Client: A tyrosine on a helix of acylphosphatase, our target, sits amid side chains from this nanobody binder.

The target sequence is: MERVTAVARGRVQGVGYRYYVSECAHATGIHGWVKNEPDGTVRIVAESSPAALDDFIRLAHARNDPVIRVDEITVEKGQATGEFHGFRVSW

The starting nanobody is: QLQLVESGGGLVQAGGSLRLSCTASGSAYGMGWFRQGPGKEREFVAYIIISAGVTYYADSVKGRFTISRDNAKNTLYLQMNSLKSEDTAVYYCAARRIVRLELDAVWGKGTRVTVSS

The two are predicted to dock like this:
């Protein structure tokens, strides 16, 4: 089990991206959270197996989405703490 | 296969109103309206996250258009008020879902709205 801290950049605020990320998490079994940052980016913290995290990040790019445009996701990997029991859209 | 059927388009005078409908044959995580005017690229109009009820609007339609959904009928609506000639377009219903770990975006065939001056 690993932890990923990711920052998505692009047209990612005000377009439903946080809720889309939550749907991605549900589809891949990811626990953690997502929130908007004041600088216009979206921060994601996710814990799962490496394989599930890879699928989750791929989906989070929202390729071919008609509204969301993700220009970049930067990813940092670390050790999981096991603290998350679901996936939450944070404010 | 998810299918989307739009209705409610037509000819209306500037300042008038129309209500578009889109009936979906199955479930989607999000649904919305897009439009393509003459000689223009397809553009976003309005979107709703089905589970949360959260809505988003293009700046050009804020305050004039309202997106809503009747969950019992699996039908998405777009109420368009204070219509302008620049609102003339083919309006497309779209739905977004994840199927087998892939993003699936589905489009209707569109319904034409013409706003006369």
């Amino acid at each position: 089990m690993e932890r990923v801290t990711a920052v998505a950049r692009g047209r990612v605020q005000g377009v439903g991206y946080r809720y889309y990320v939550s749907e991605c998490a549900h589809a891949t079994g990811i626990h953690g959270w997502v929130k908007n940052e004041p600088d216009g980016t979206v921060r994601i913290v996710a814990e799962s197996s490496p394989a599930a995290l890879d699928d989750f990040i791929r989906l989070a790019h929202a390729r071919n989405d008609p509204v969301i445009r993700v220009d970049e996701i930067t990813v940092e990997k670390g050790q999981a703490t096991g603290e998350f029991h679901g996936f939450r859209v944070s404010w | 296969q998810l299918q989307l059927v739009e209705s409610g388009g037509g000819l209306v005078q500037a300042g008038g109103s129309l209500r578009l409908s889109c009936t979906a044959s199955g479930s989607a995580y999000g649904m919305g309206w897009f439009r393509q005017g003459p000689g223009k690229e397809r553009e976003f109009v309005a979107y709703i996250i089905i589970s949360a009820g959260v809505t988003y609007y293009a700046d050009s339609v804020k305050g004039r258009f309202t997106i809503s959904r009747d969950n019992a009928k699996n039908t998405l609506y777009l109420q368009m008020n204070s219509l302008k000639s620049e609102d003339t377009a083919v309006y497309y219903c779209a739905a977004r879902r994840i199927v087998r770990l892939e993003l699936d975006a589905v489009w209707g065939k569109g319904t034409r709205v013409t706003v006369s001056s």

Consultant: That is target Y20, numbering each chain sequentially rather than by an antibody scheme. The site also takes in a second helix and neighboring loops. None of these binders has been made or tested, so structures and outcomes alike are predictions.

Client: Call the best design so far the template. The first trial pairs I98W with R100G. I98 lies against target Y20, E23, C24 and A27, while R100 has no stable contact. What is the predicted effect?

Consultant: Binding is essentially unaltered, so the template stays. W98 meets target A27 and L59 in a shifted pose. Binder Y29 trades target Y20 for A27, and binder F34 and F44 leave target V67. Gains may offset losses.

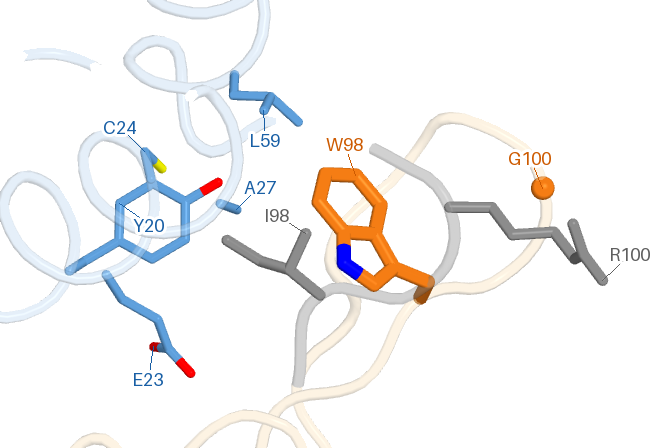
I98W and R100G near target Y20, A27 and L59, with old side chains gray, new ones orange and target residues blue. Each close-up shows one of several predicted models, with close polar atoms joined by dashes; the text counts only contacts that most of the models share.

Client: Y56 covers target G14, V15 and G16, and L103 touches target Y20, A62 and D65. Does Y56L with L103N outperform the template?

Consultant: No, they are predicted to perform alike, and neither mutation is kept. L56 retains target V15. N103 retains target Y20 and hydrogen-bonds to the R63 backbone, perhaps compensating for lost packing.

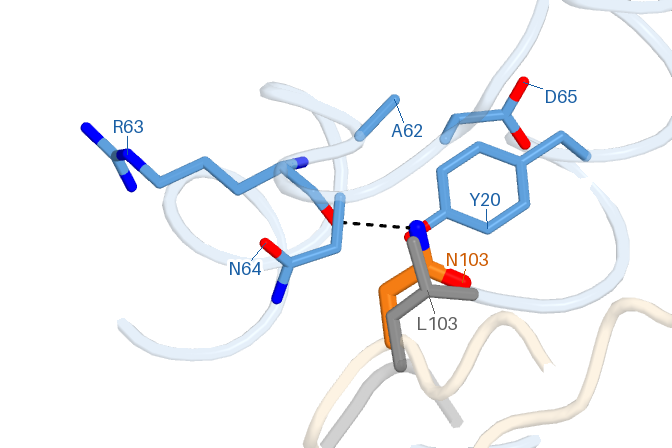
L103N among target Y20, A62, R63 and D65.

Client: R96 forms a salt bridge with target D65. Imagine changing only R96Q. How does affinity compare?

Consultant: Predicted affinity is higher, and this becomes the template. Neutral glutamine hydrogen-bonds to target D65 instead. The contacts alone don't explain why that helps.

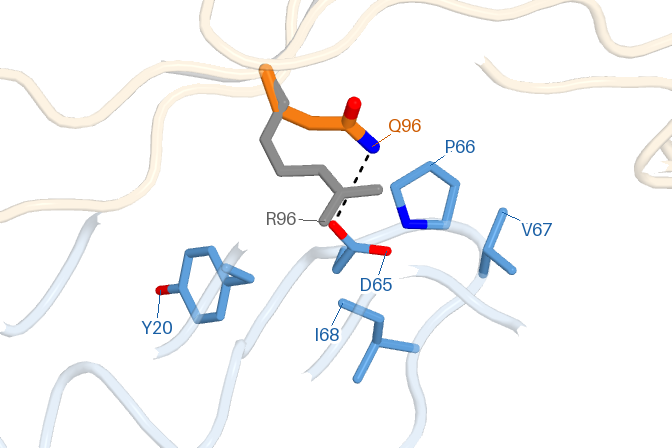
R96Q beside target D65 and P66.

Client: Y29 rests on target Y20 and E23. Would Y29L strengthen the grip?

Consultant: No, the modelled grip is far weaker, and no reliable pose emerges. Leucine may be a poor substitute for a broad, flat ring against this helix.

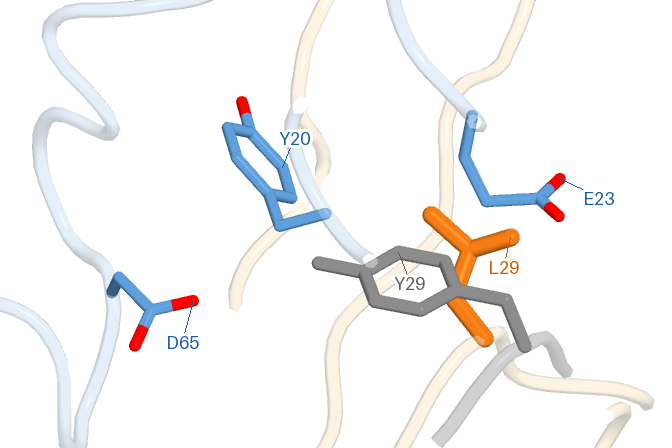
Y29L near target Y20 and E23.

Client: If we swap in Y29H at that same contact, does the binder hold on differently?

Consultant: Yes, it is predicted to lose much of its hold, again without a dependable pose. A smaller, more polar ring seems insufficient, so tyrosine's reach or hydroxyl may matter. Y29 stays.

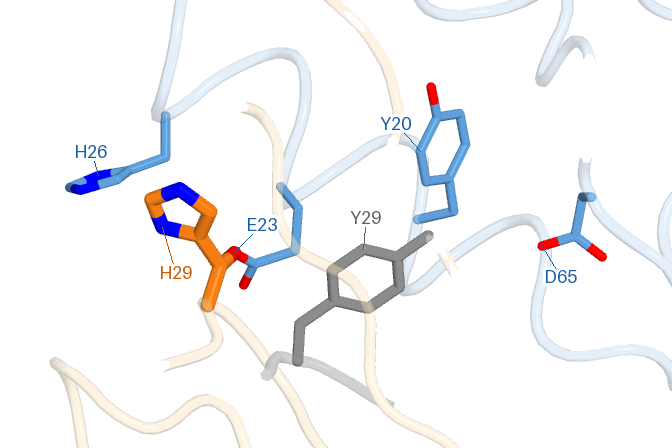
Y29H near target Y20, E23 and H26.

Client: Neither G30 nor Y47 touches the target consistently. Is G30A with Y47Q going to bind worse?

Consultant: No, better, by prediction, and both join the template. A30 still makes no lasting contact, while Q47 brushes target V15 and G16. Alanine might steady its loop, or glutamine might fit better beside the target backbone, but their contributions cannot be separated.

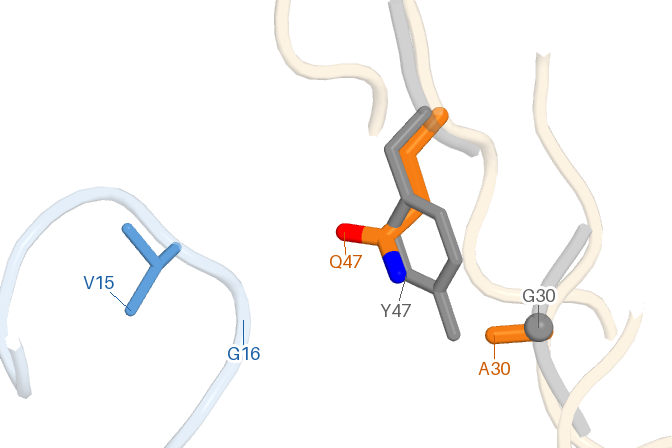
G30A and Y47Q, with target V15 and G16.

Client: L101 sits against target A27 and D55, and its backbone hydrogen-bonds to target R58. What does L101Y do?

Consultant: It sharply reduces predicted binding, leaving no trustworthy pose. Tyrosine may be too bulky for this spot between the helices.

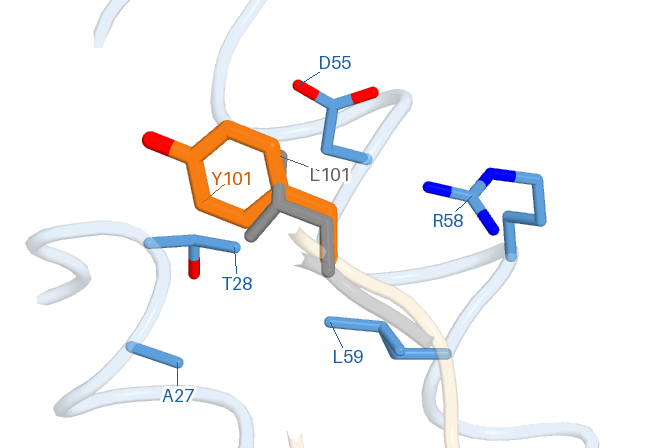
L101Y among target A27, D55 and R58.

Client: A52 leans on target Y19. Does A52S beat the template?

Consultant: No, it is predicted to underperform. Serine only grazes target Y19, whose ring probably suits a nonpolar methyl better than a hydroxyl.

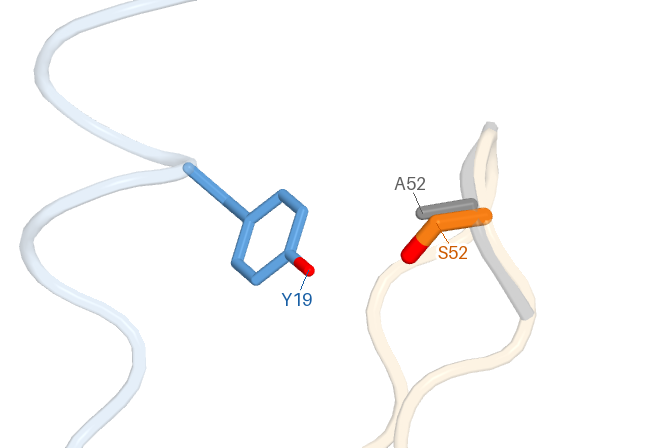
A52S beside target Y19.

Client: Picture I98F alone, replacing the isoleucine against target Y20, E23, C24 and A27. Where does affinity land?

Consultant: Far below the template's, as computed. Phenylalanine keeps target Y20, E23 and C24 but exchanges A27 for L59. Shape may matter, though size alone is no explanation, since the larger tryptophan is tolerated alongside R100G.

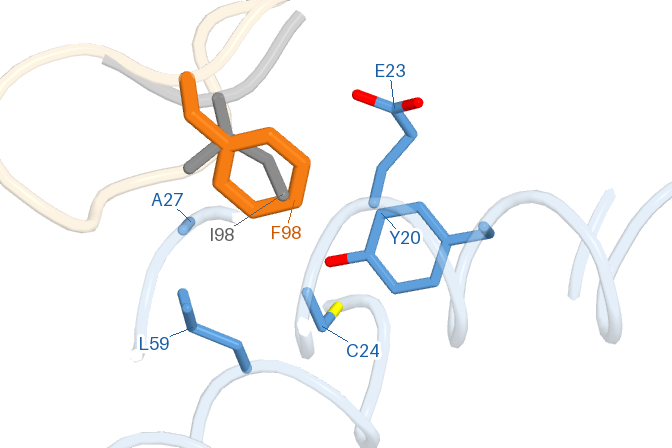
I98F among target Y20, E23, C24, A27 and L59.

Client: Would I98M with L103E tighten the grip? Both existing side chains touch target Y20, and L103 also meets target A62 and D65.

Consultant: No, the expected grip is much weaker, with no convincing pose. Glutamate could be repelled by target D65, and flexible methionine could pack less snugly. Either or both may be responsible.

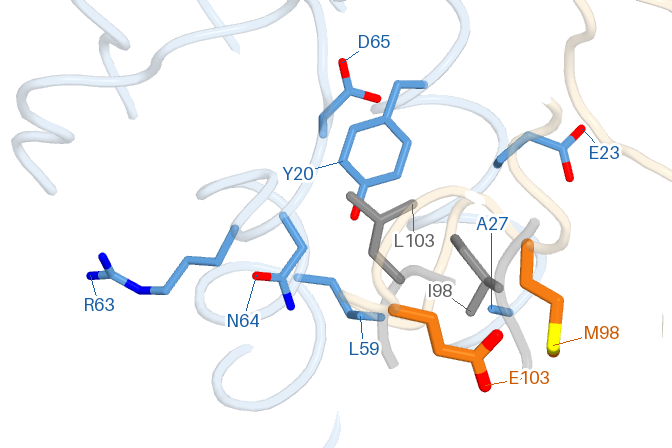
I98M and L103E laid onto the earlier design's pose, near target Y20, E23 and D65.

Client: E102 makes a salt bridge with target R58. Does swapping in E102D change the hold?

Consultant: Yes, the predicted hold falls steeply. The salt bridge survives, so the contacts don't explain it. Possibly the shorter aspartate strains the loop to reach its partner.

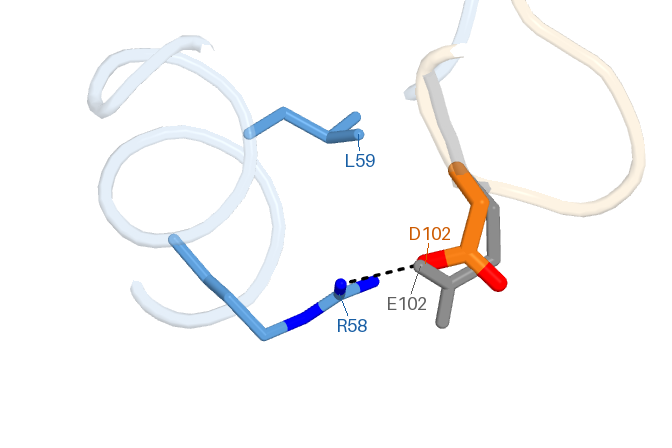
E102D beside target R58 and L59.

Client: L101T replaces the leucine against target A27 and D55. Will it bind worse?

Consultant: Yes, far worse in the predictions. Threonine keeps the backbone hydrogen bond to target R58 and also bonds to it through its side chain, but loses the packing. The added polar contact apparently cannot replace leucine's nonpolar surface.

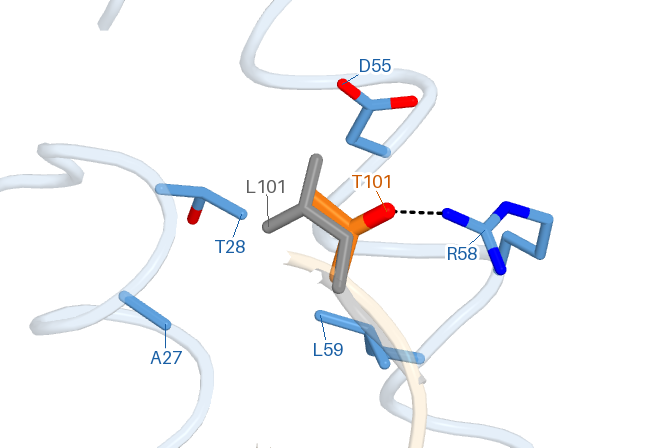
L101T among target A27, D55 and R58.

Client: In the current template, Q96 only skims target D65 and P66. What follows from reverting it with Q96R?

Consultant: Predicted binding is enhanced, making this the template. Arginine restores the salt bridge to target D65 and lies against P66, while binder Q47 gains a hydrogen bond to the target V15 backbone. The preference is opposite before G30A and Y47Q, so the better residue here seems to depend on its surroundings.

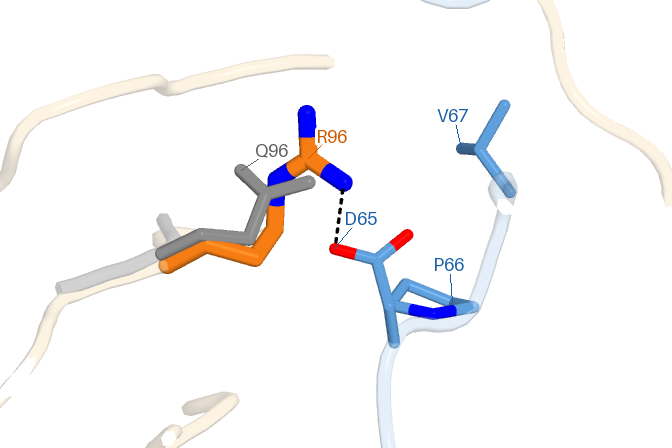
Q96R beside target D65, P66 and V67.

Client: Q47 now has that backbone bond, and Y56 rests on target G14 and G16. Does Q47F with Y56N outperform the template?

Consultant: No, its computed binding falls far short. F47 contacts target V15 and G16, but its side chain cannot hydrogen-bond. N56 exchanges packing for a bond to the target G14 backbone. Either trade could be costly.

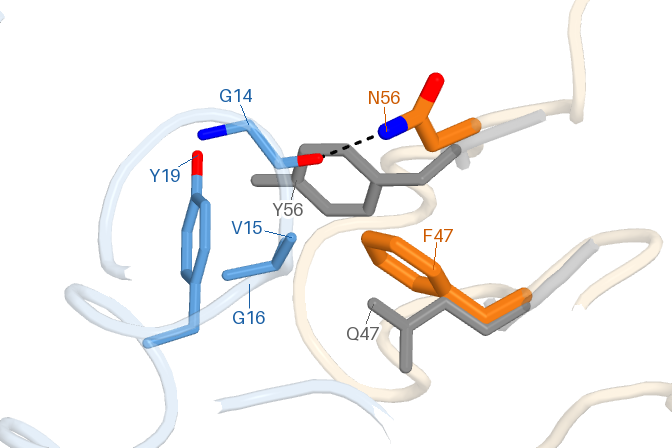
Q47F and Y56N along target G14, V15 and G16.

Client: S51 has no regular partner on the target. With S51Y alone, how would affinity compare?

Consultant: Predicted affinity is roughly unchanged, so S51 stays. Tyrosine just reaches target Y19 and S22, probably too lightly to matter.

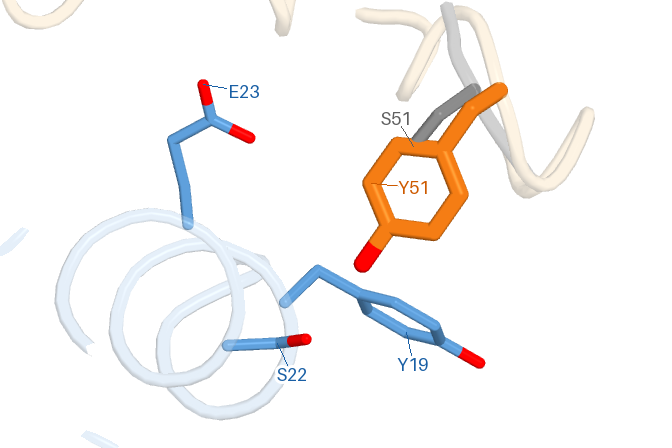
S51Y near target Y19 and S22.

Client: L101 meets target A27, D55 and R58, and L103 meets target Y20, A62 and D65. Would L101I with L103W strengthen the grip?

Consultant: No, it greatly weakens the modelled grip. I101 keeps only target D55, losing the backbone bond, and W103 keeps only target Y20. Hydrophobicity seems insufficient without a matching shape, though neither mutation is isolated.

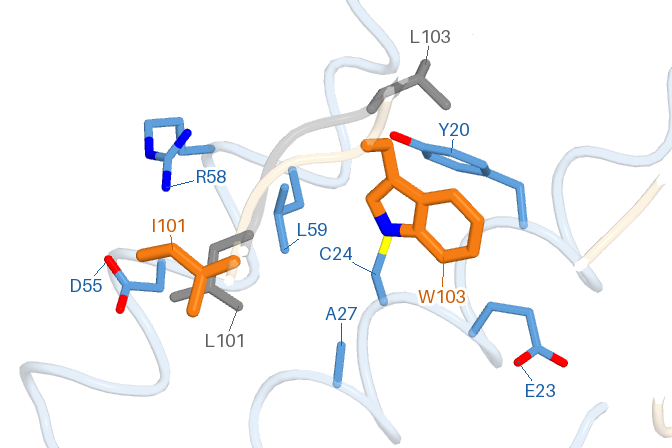
L101I and L103W near target Y20, A27, D55 and R58.

Client: I49 touches target Y19, and R96 engages target D65 and P66. With I49V and R96T, is the hold different?

Consultant: Yes, it is predicted to loosen. V49 still meets target Y19 and T96 meets target P66, but the salt bridge and binder Q47's hydrogen bond disappear. Those losses plausibly contribute, as might the smaller valine.

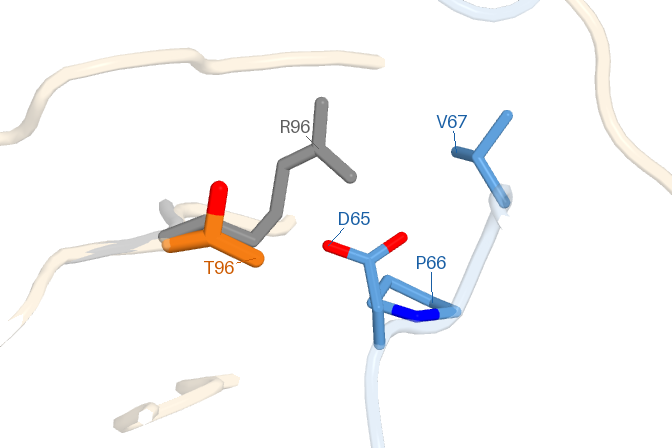
R96T beside target D65 and P66.

Client: Q47 bonds to the target V15 backbone, and A105 grazes target N64. Is Q47Y with A105T going to bind worse?

Consultant: Yes, predicted binding is worse. Y47 merely brushes target V15, T105 lightly meets target N64 and P66, and binder R96 adds packing against target D65. The lost hydrogen bond is a likely cause, though A105T may share responsibility.

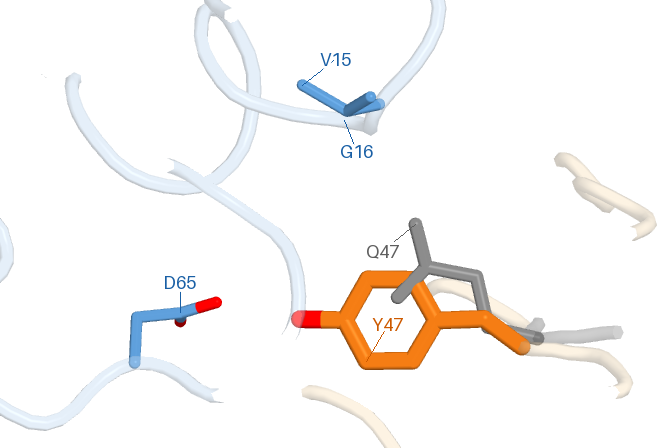
Q47Y near target V15, G16 and D65.

Client: Which design ranks highest overall?

Consultant: The one carrying G30A and Y47Q, with R96 as in the start: QLQLVESGGGLVQAGGSLRLSCTASGSAYAMGWFRQGPGKEREFVAQIIISAGVTYYADSVKGRFTISRDNAKNTLYLQMNSLKSEDTAVYYCAARRIVRLELDAVWGKGTRVTVSS

It is predicted to bind far better than the starting nanobody, with moderate confidence in the modelled interface.

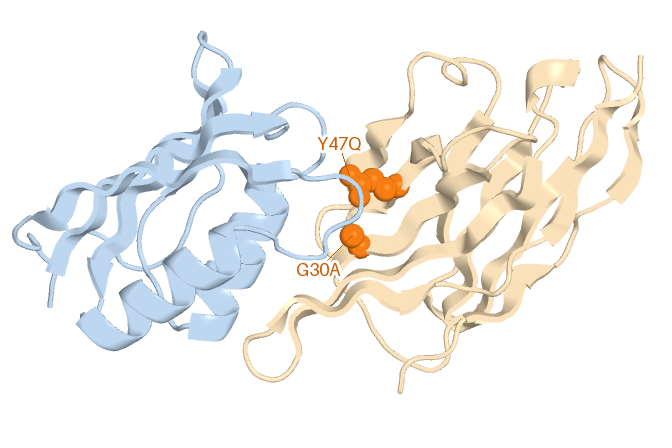
The final complex, with the target pale blue, the binder pale orange and the side chains changed by G30A and Y47Q as orange spheres.

Client: So what does this target want from a binder?

Consultant: The predictions favor closely fitted packing on the helices: binder Y29, I98 and L103 around target Y20, and binder L101 against target A27 and D55. Nonpolar I49, A52 and V54 cover target Y19. Aromatic side chains meet the loops, with F34, F44 and W107 over target P66 and V67, and Y56 over target G14 and G16.

The favored polar partners are full-length glutamate at 102 for target R58, glutamine at 47 for the target V15 backbone and, once A30 and Q47 are present, arginine at 96 for target D65.

The predictions argue against leucine or histidine at 29, serine at 52, phenylalanine at 98, tyrosine or threonine at 101, and aspartate at 102, even where a hydrogen bond is added or a salt bridge survives.